The target is an integron gene cassette protein from Streptomyces.

Target sequence: MATYLALFDDSSTPCRIEPSALTPVLQDIWADTVIDPTIRSEARGFTWSFQTSCGSAETYLHTDGTCLYIDAALTDAAQIACIFRDCVPGSIEVIFCDQGYNFDLVITPDTTPAELIGKADALP

Starting binder: RVFVPATVEIEPDPNPNYVNYRVRFEFDGVPYEVVLRKKLSPGVQLIRESGGQAYALVDPNDPTDFELLPPSVKPGEDSKEFILEARRRLRR

Predicted complex (target, then binder):
């Protein structure tokens, strides 16, 4: 299982995503979502855990609000990445990649999870 | 999962869109060698630039089920800054 990232660069346009933007969306989809608001590191500023049809998933927001880390199957990670994209203003470029940097994809406001999965699998 | 240092030899594949990684690491005193076929990616460039240095994030119950990470991704490090810098440098 890989760790995935959905992130943006806030250097040109200041932007910060708060956990409150993500929590209700995640709970609506995965009602068993467990919240850990403890800052465990810079990368683990706020953590959500839940069960999907693909198994356990964990996602956590960087303390600066610009990067969501996703420990989940690619199917779930693509869905979570699109949720994150929807929280970020459309003018800001959001990137979906993995920690091993095997792929690097732009998520647009119109990008679907299926498109991300297909592109991640198809990239040369 | 457990981080261990790893080395990677990058070998050519008949399909030019792929390479083969020969990954070596030691876990619990036991040497492992695993060959992985990889699509060309920014990660391949980073491994080449490091001289084949990497980390393996291994499952203690099955060390051949591991995630290969570039050397700048260390346990507890903030991958965000690394990814942004790598993206600028590699220039698609």
């Amino acid at each position: 299982m890989a760790t995935y990232l959905a992130l943006f660069d806030d250097s040109s346009t200041p932007c910060r995503i708060e956990p409150s933007a993500l929590t209700p969306v995640l709970q609506d989809i995965w009602a068993d979502t467990v919240i850990d608001p403890t800052i465990r590191s810079e990368a683990r500023g706020f953590t959500w855990s839940f069960q999907t049809s693909c198994g356990s998933a964990e996602t956590y927001l960087h303390t600066d609000g610009t990067c969501l880390y996703i420990d989940a199957a690619l199917t779930d990670a693509a869905q979570i990445a699109c949720i994150f994209r929807d929280c970020v203003p459309g003018s800001i470029e959001v990137i979906f990649c993995d920690q091993g940097y095997n792929f690097d994809l732009v998520i647009t406001p119109d990008t679907t999870p299926a498109e991300l999965i297909g592109k991640a699998d198809a990239l040369p | 999962r457990v981080f261990v240092p790893a080395t990677v030899e990058i070998e050519p594949d008949p399909n030019p869109n792929y390479v083969n990684y020969r990954v070596r690491f030691e876990f619990d005193g036991v040497p492992y060698e695993v060959v992985l076929r990889k699509k060309l990616s920014p990660g391949v460039q980073l491994i080449r630039e490091s001289g084949g240095q990497a980390y393996a994030l291994v499952d203690p119950n099955d060390p051949t089920d591991f995630e290969l990470l570039p050397p700048s991704v260390k346990p507890g490090e903030d991958s965000k800054e690394f990814i942004l810098e790598a993206r600028r440098r590699l220039r698609r």

All structures and changes in binding described here are computed, and none has been checked by experiment.

## Step 1: K38Q

For the K38Q variant, predicted affinity stays level with the starting design. On binder strand 3, K38 only grazes target N102, whereas glutamine hydrogen bonds to it. The new bond brings no evident benefit, so the start remains the working design.

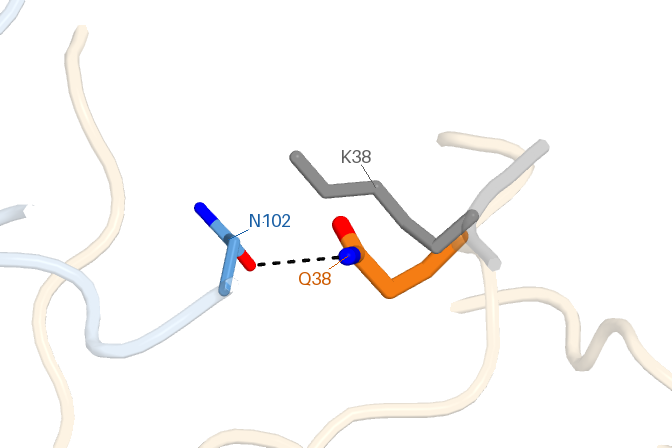
K38Q beside target N102, with the old side chain gray, the new one orange and the target blue. The close-ups each come from a single predicted structure, whose polar contacts are dashed; the text goes by what most predictions agree on, which may be fewer bonds.

## Step 2: E77K+L90F

The E77K+L90F substitutions greatly enhance predicted affinity. Binder position 77 has no lasting target contact with either side chain. On helix 2, F90 rests against target Y101 as leucine did, and binder F82 now joins it, while binder R1 gains a hydrogen bond to target T3. Better aromatic packing around Y101 is a plausible cause, though neither mutation is tested alone. Both enter the working design.

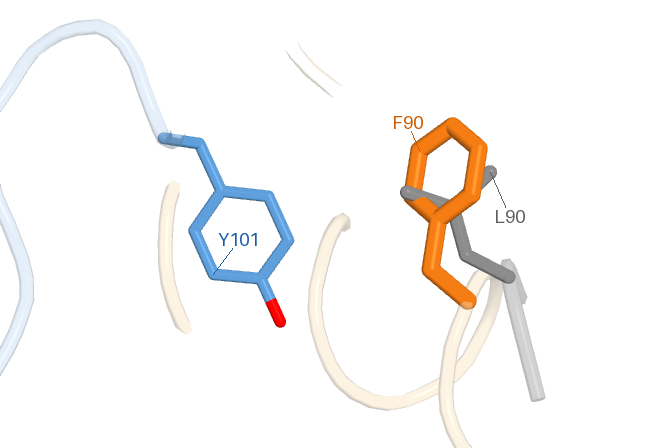
L90F beside target Y101.

## Step 3: S41D+R87I

By the model's reckoning, S41D+R87I is a far weaker binder than the working design. Binder S41 lies against target N102, and binder R87 forms salt bridges with target E93 and D104. The variant cannot be placed reliably, but removing a positive charge and adding a negative one probably suits this acidic surface poorly.

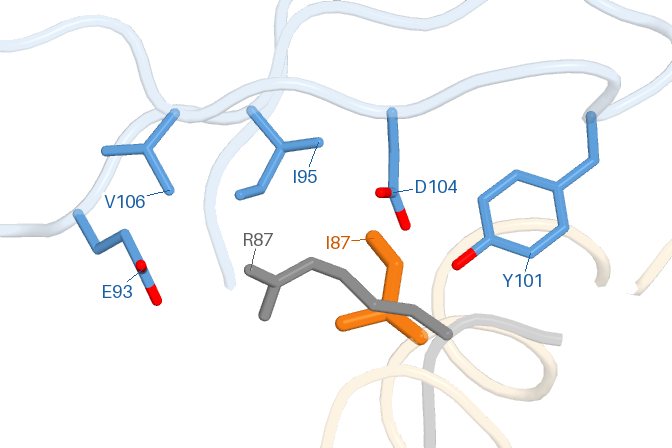
R87I with target E93, I95 and D104.

## Step 4: R1Q+P42Y

R1Q+P42Y is, by prediction, a probable impairment. Binder R1 hydrogen bonds to target T3 and the M1 backbone, while glutamine holds on to neither. Tyrosine at binder position 42 meets target Y101 as proline did, but binder F82 loses touch with that ring. Either loss could matter, and the pair is dropped.

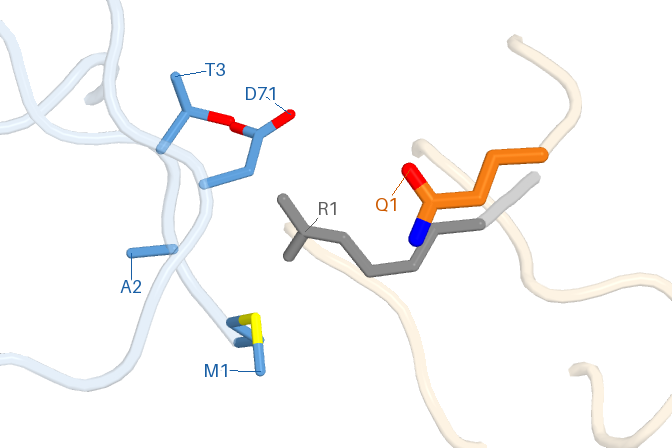
R1Q with target M1, A2 and T3.

## Step 5: K38Q

Next to the working design, which now carries E77K+L90F, the K38Q variant is predicted to bind better. Binder K38 has no stable contact here, and glutamine merely brushes target N102, which hardly explains the gain. The same mutation was neutral earlier, so its effect seems to depend on the background. It is kept.

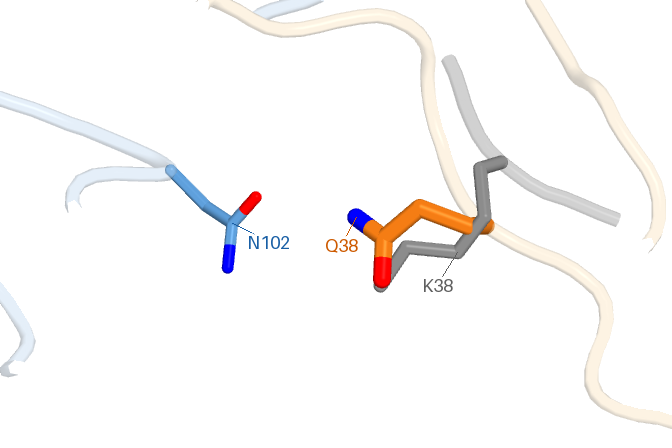
K38Q with target N102.

## Step 6: R1W+K80V

Following R1W+K80V, the binder is expected to hold the target far less tightly. Binder K80 lies against target H62 and C67, forms a salt bridge with D64 and hydrogen bonds to T66. Valine lacks the reach and charge for this, and tryptophan may disrupt binder R1's bonds to target M1 and T3. No dependable complex emerges to tell these apart.

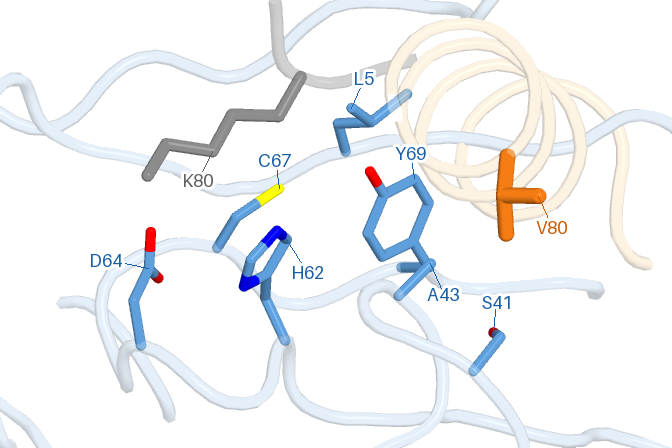
K80V laid onto the earlier design's pose, near target H62, D64, C67 and Y69.

## Step 7: V73Q

For the V73Q variant, computed affinity falls relative to the working design. Binder V73, in a loop, leans on target Q99. Glutamine keeps that contact and adds a hydrogen bond to the Q99 backbone, yet binder F82 leaves target Y101. The bond perhaps fails to repay the lost packing and the cost of taking an amide out of water.

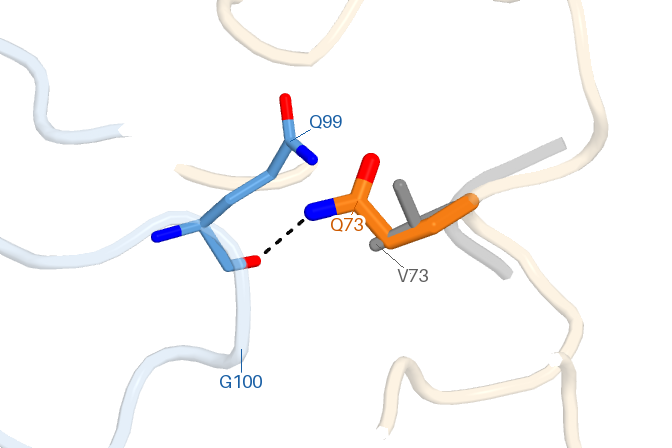
V73Q with target Q99 and G100.

## Step 8: L69M

The L69M substitution sharply reduces predicted affinity. Binder L69, on strand 5, sits against target Q99, and with methionine the binding mode becomes uncertain. Since both side chains are hydrophobic and similar in size, leucine's branched shape may be what counts.

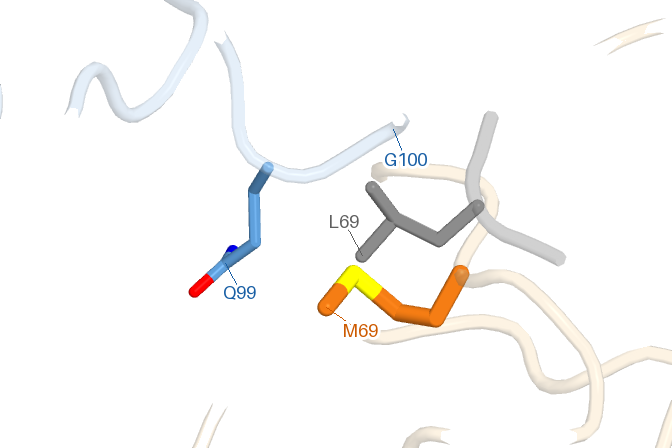
L69M with target Q99 and G100.

## Step 9: K39L+G43R

As modelled, K39L+G43R is a much weaker binder than the working design. Binder K39 hydrogen bonds to the backbone of target D121 and L123, which leucine's side chain cannot do. G43, on binder helix 1, bonds backbone to backbone with target Y101, an approach that arginine may crowd. Both explanations are inferences, as the variant has no convincing placement.

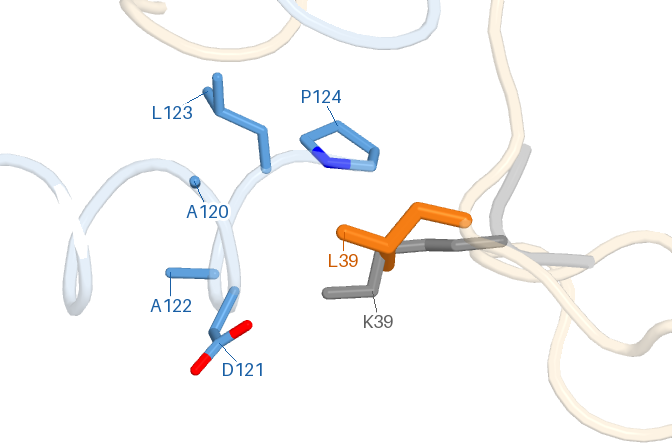
K39L laid onto the earlier design's pose, near target D121, L123 and P124.

## Step 10: G43H+I83H

For G43H+I83H, the prediction is a probable, severe impairment. Binder H43 touches target G100 and N102 but gives up the backbone bond to Y101. Binder I83 nestles among target L7, C97, Q99 and Y101; histidine trades L7 for L5 and bonds to the D98 and Q99 backbones. Binder Q38 and R87 gain hydrogen bonds, while S41 and S79 lose some. The new polar contacts apparently cannot replace the original close fit.

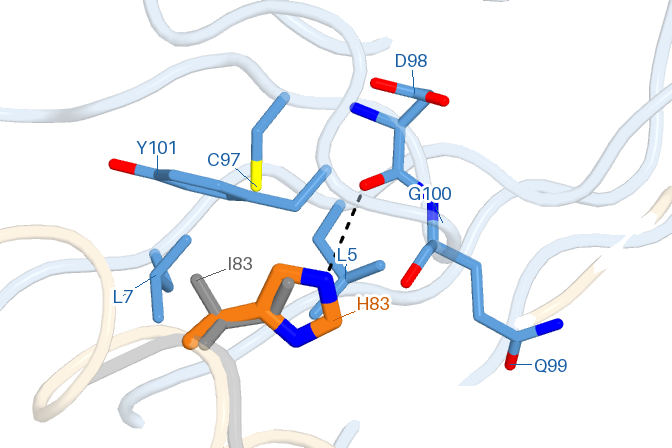
I83H among target L5, L7, C97, D98, Q99 and Y101.

## Step 11: G43Y+L69Y

Next to the working design, G43Y+L69Y is predicted to bind far worse. Large rings replace the binder glycine bonded to target Y101 and the leucine against target Q99. Crowding at either site is plausible, though the modelled complex is too uncertain to show it.

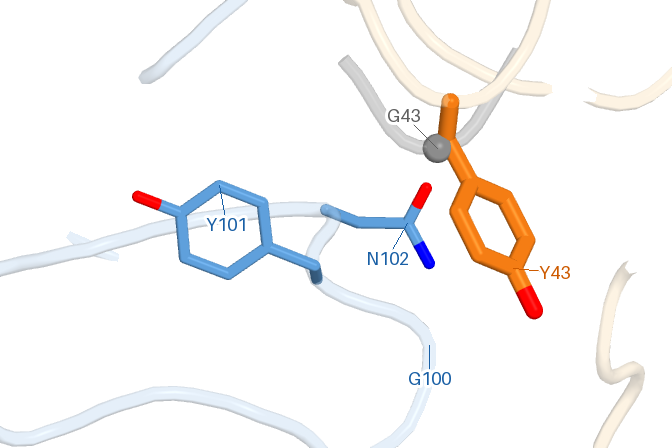
G43Y laid onto the earlier design's pose, near target G100, Y101 and N102.

## Step 12: L69F+R91M

Following L69F+R91M, binding is expected to be much looser. Binder R91 forms a salt bridge with target D104 that neutral methionine cannot keep, and phenylalanine changes the shape presented to target Q99. The variant finds no clear seat on the target, and either mutation could be responsible.

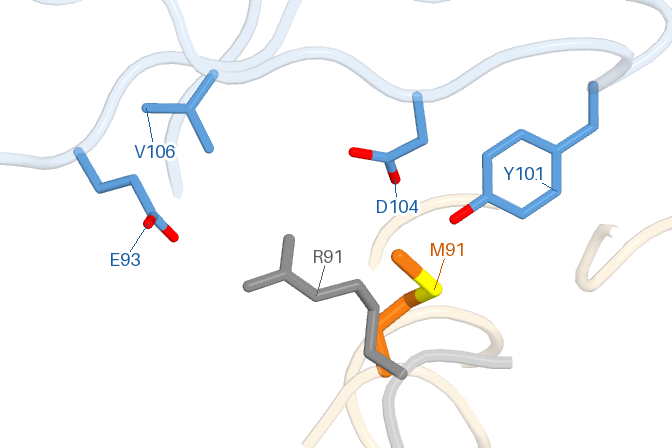
R91M with target E93, D104 and V106.

## Step 13: L69N+F90N

For L69N+F90N, predicted affinity falls steeply relative to the working design. Binder L69 and F90 offer nonpolar surfaces to target Q99 and Y101, respectively. Small, polar asparagines would probably cover both poorly, although the new contacts cannot be read with confidence.

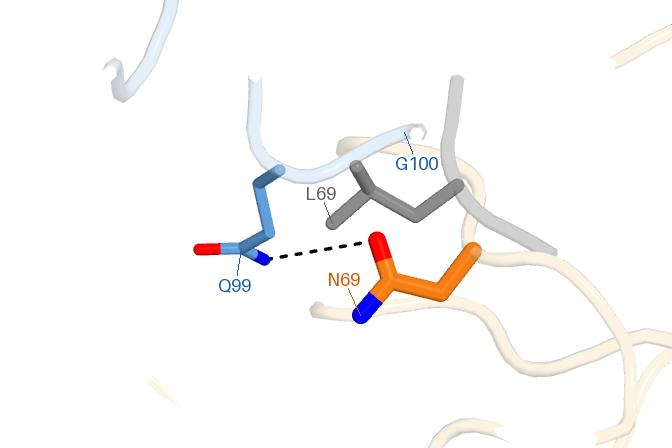
L69N with target Q99 and G100.

## Step 14: I83K+F90M

The I83K+F90M substitutions greatly reduce computed affinity. Lysine would bring a charge to binder I83's largely nonpolar site by target L7 and C97, while methionine removes an aromatic partner of target Y101. Burying that charge is likely to be costly, but there is no reliable structure to check.

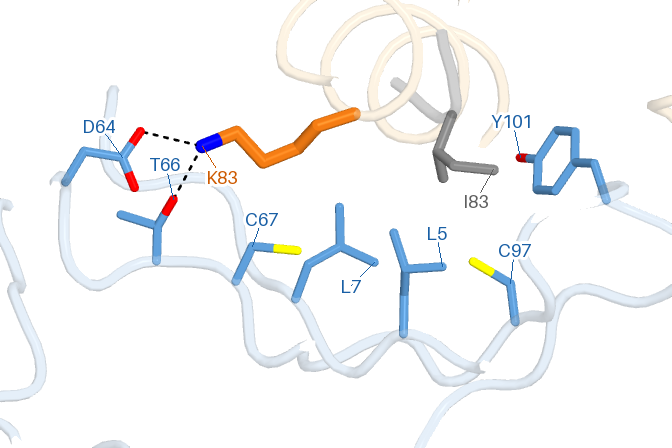
I83K among target L5, L7, C97 and Y101.

## Step 15: G43L+A86V

By the model's estimate, G43L+A86V is a far weaker binder than the working design. Binder L43 loses the backbone bond and only skims target G100, Y101 and N102. Binder V86 still touches Y101, as alanine did, but binder F82 and F90 no longer do. Added bulk seems to pry open the packing around this tyrosine.

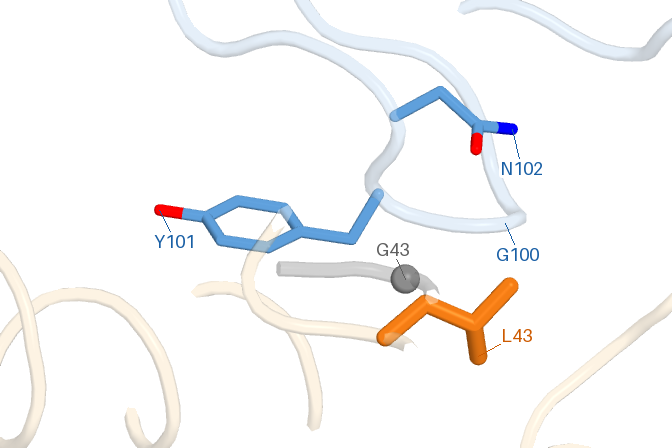
G43L with target G100, Y101 and N102.

## Step 16: E67A+K80R

E67A+K80R is computed to be a probable impairment, and a large one. Binder E67 touches target A2 and bonds to the T3 backbone, whereas alanine just grazes M1. Binder R80 keeps target D64, T66 and C67 and adds a salt bridge to D10, but loses H62 and Y69. Binder K39 and S79 also lose packing, so the extra salt bridge appears insufficient compensation.

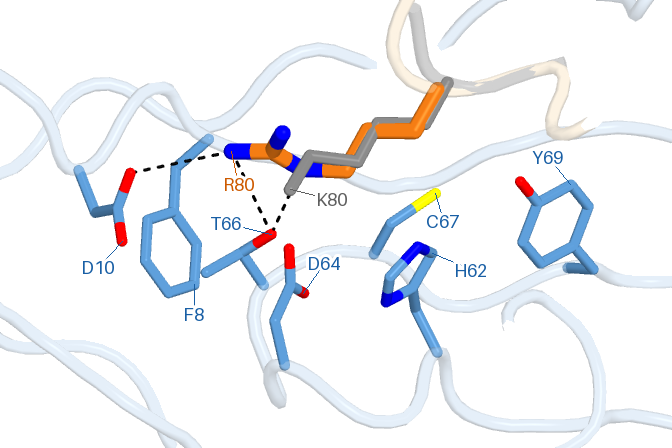
K80R with target D10, H62, D64, T66 and Y69.

## Step 17: S79Y+A86I

Next to the working design, S79Y+A86I binds much worse in the prediction. Binder S79 hydrogen bonds to target Q99 and, through its backbone, to Y69, while binder A86 abuts target Y101. Enlarging these small residues may hold helix 2 off the surface, though the variant's position is unresolved.

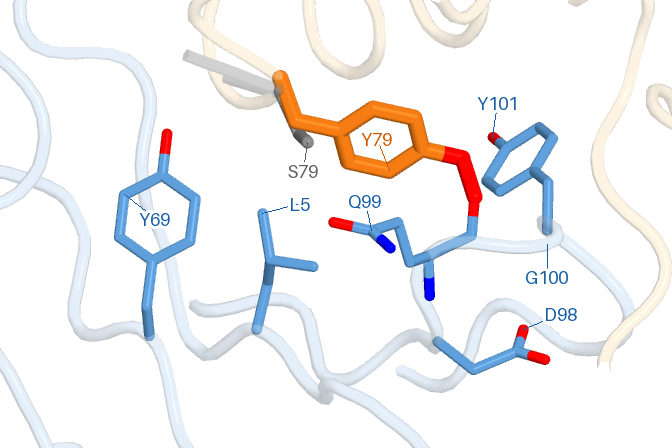
S79Y with target Y69, Q99 and Y101.

## Step 18: S41R+L69R

Following S41R+L69R, the binder is predicted to grip far less tightly. Binder S41 hydrogen bonds to target N102, and binder L69 rests on target Q99. Long, charged arginines may fit these sites badly, and no trustworthy complex results. The working design is still that of step 5.

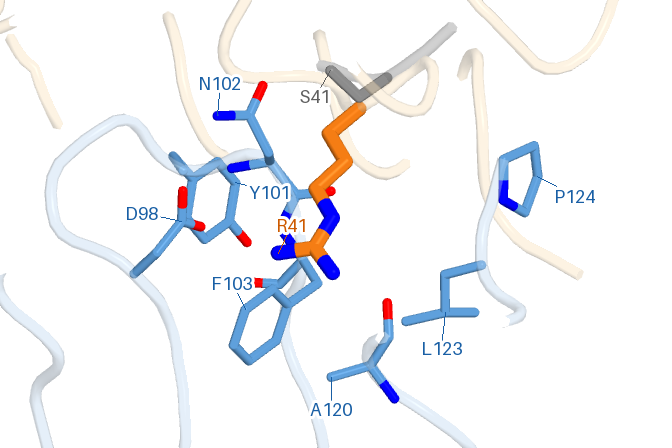
S41R laid onto the earlier design's pose, near target Y101, N102 and F103.

## Step 19: L40R+S72E

For L40R+S72E, predicted affinity rises relative to the working design. Both positions lie in binder loops: residue 40 scarcely reaches target P124 before or after, and residue 72 makes no persistent contact. These contacts do not explain the gain. Both mutations are kept.

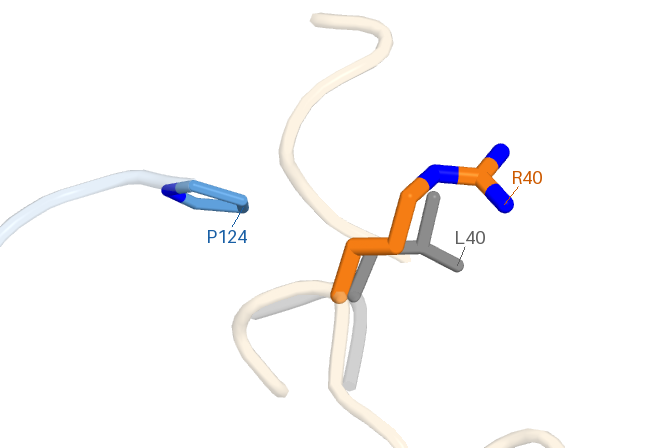
L40R beside target P124.

## The resulting design and the target's preferences

The best design carries K38Q+L40R+S72E+E77K+L90F. It is predicted to bind far better than the start, with a confidently modelled interface.

Final binder: RVFVPATVEIEPDPNPNYVNYRVRFEFDGVPYEVVLRQKRSPGVQLIRESGGQAYALVDPNDPTDFELLPPEVKPGKDSKEFILEARRRFRR

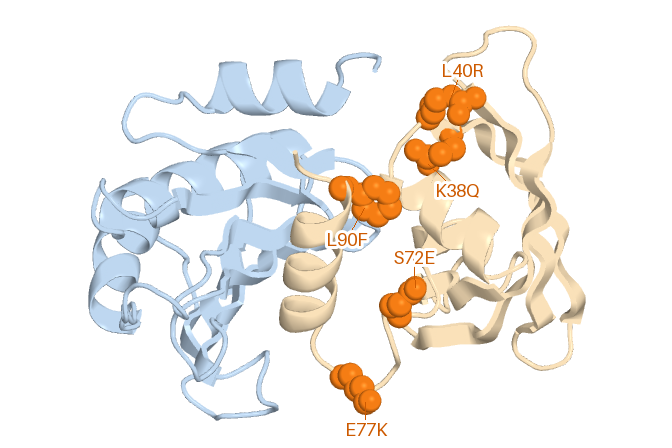
The whole final complex, with the target pale blue, the binder pale orange and side chains that differ from the start as orange spheres.

The predictions favor a binder that wraps target Y101. Binder G43 supplies the backbone hydrogen bond, while P42, F82, I83, a small A86 and an aromatic F90 provide nonpolar packing. Target Q99 is best met by binder L69, V73 and a small, hydrogen-bonding S79. Single mutations support the preferences at 69 and 73; most others are inferred from pairs.

Around this core, the favored binder pairs K80 with target D64, R87 with target E93 and D104, and R91 with D104. Binder S41 hydrogen bonds to target N102, binder R1 and E67 hold the target's N-terminus, and binder K39 holds its C-terminal backbone.

The predictions argue against bulk at binder positions 43, 79 and 86, polar residues at 83, replacing L69, and stripping the positive charges that meet the target. An added hydrogen bond or salt bridge is no guarantee of improvement. The predicted gains come from variants that preserve the core contacts and, L90F aside, change only positions at the rim of the interface or beyond it.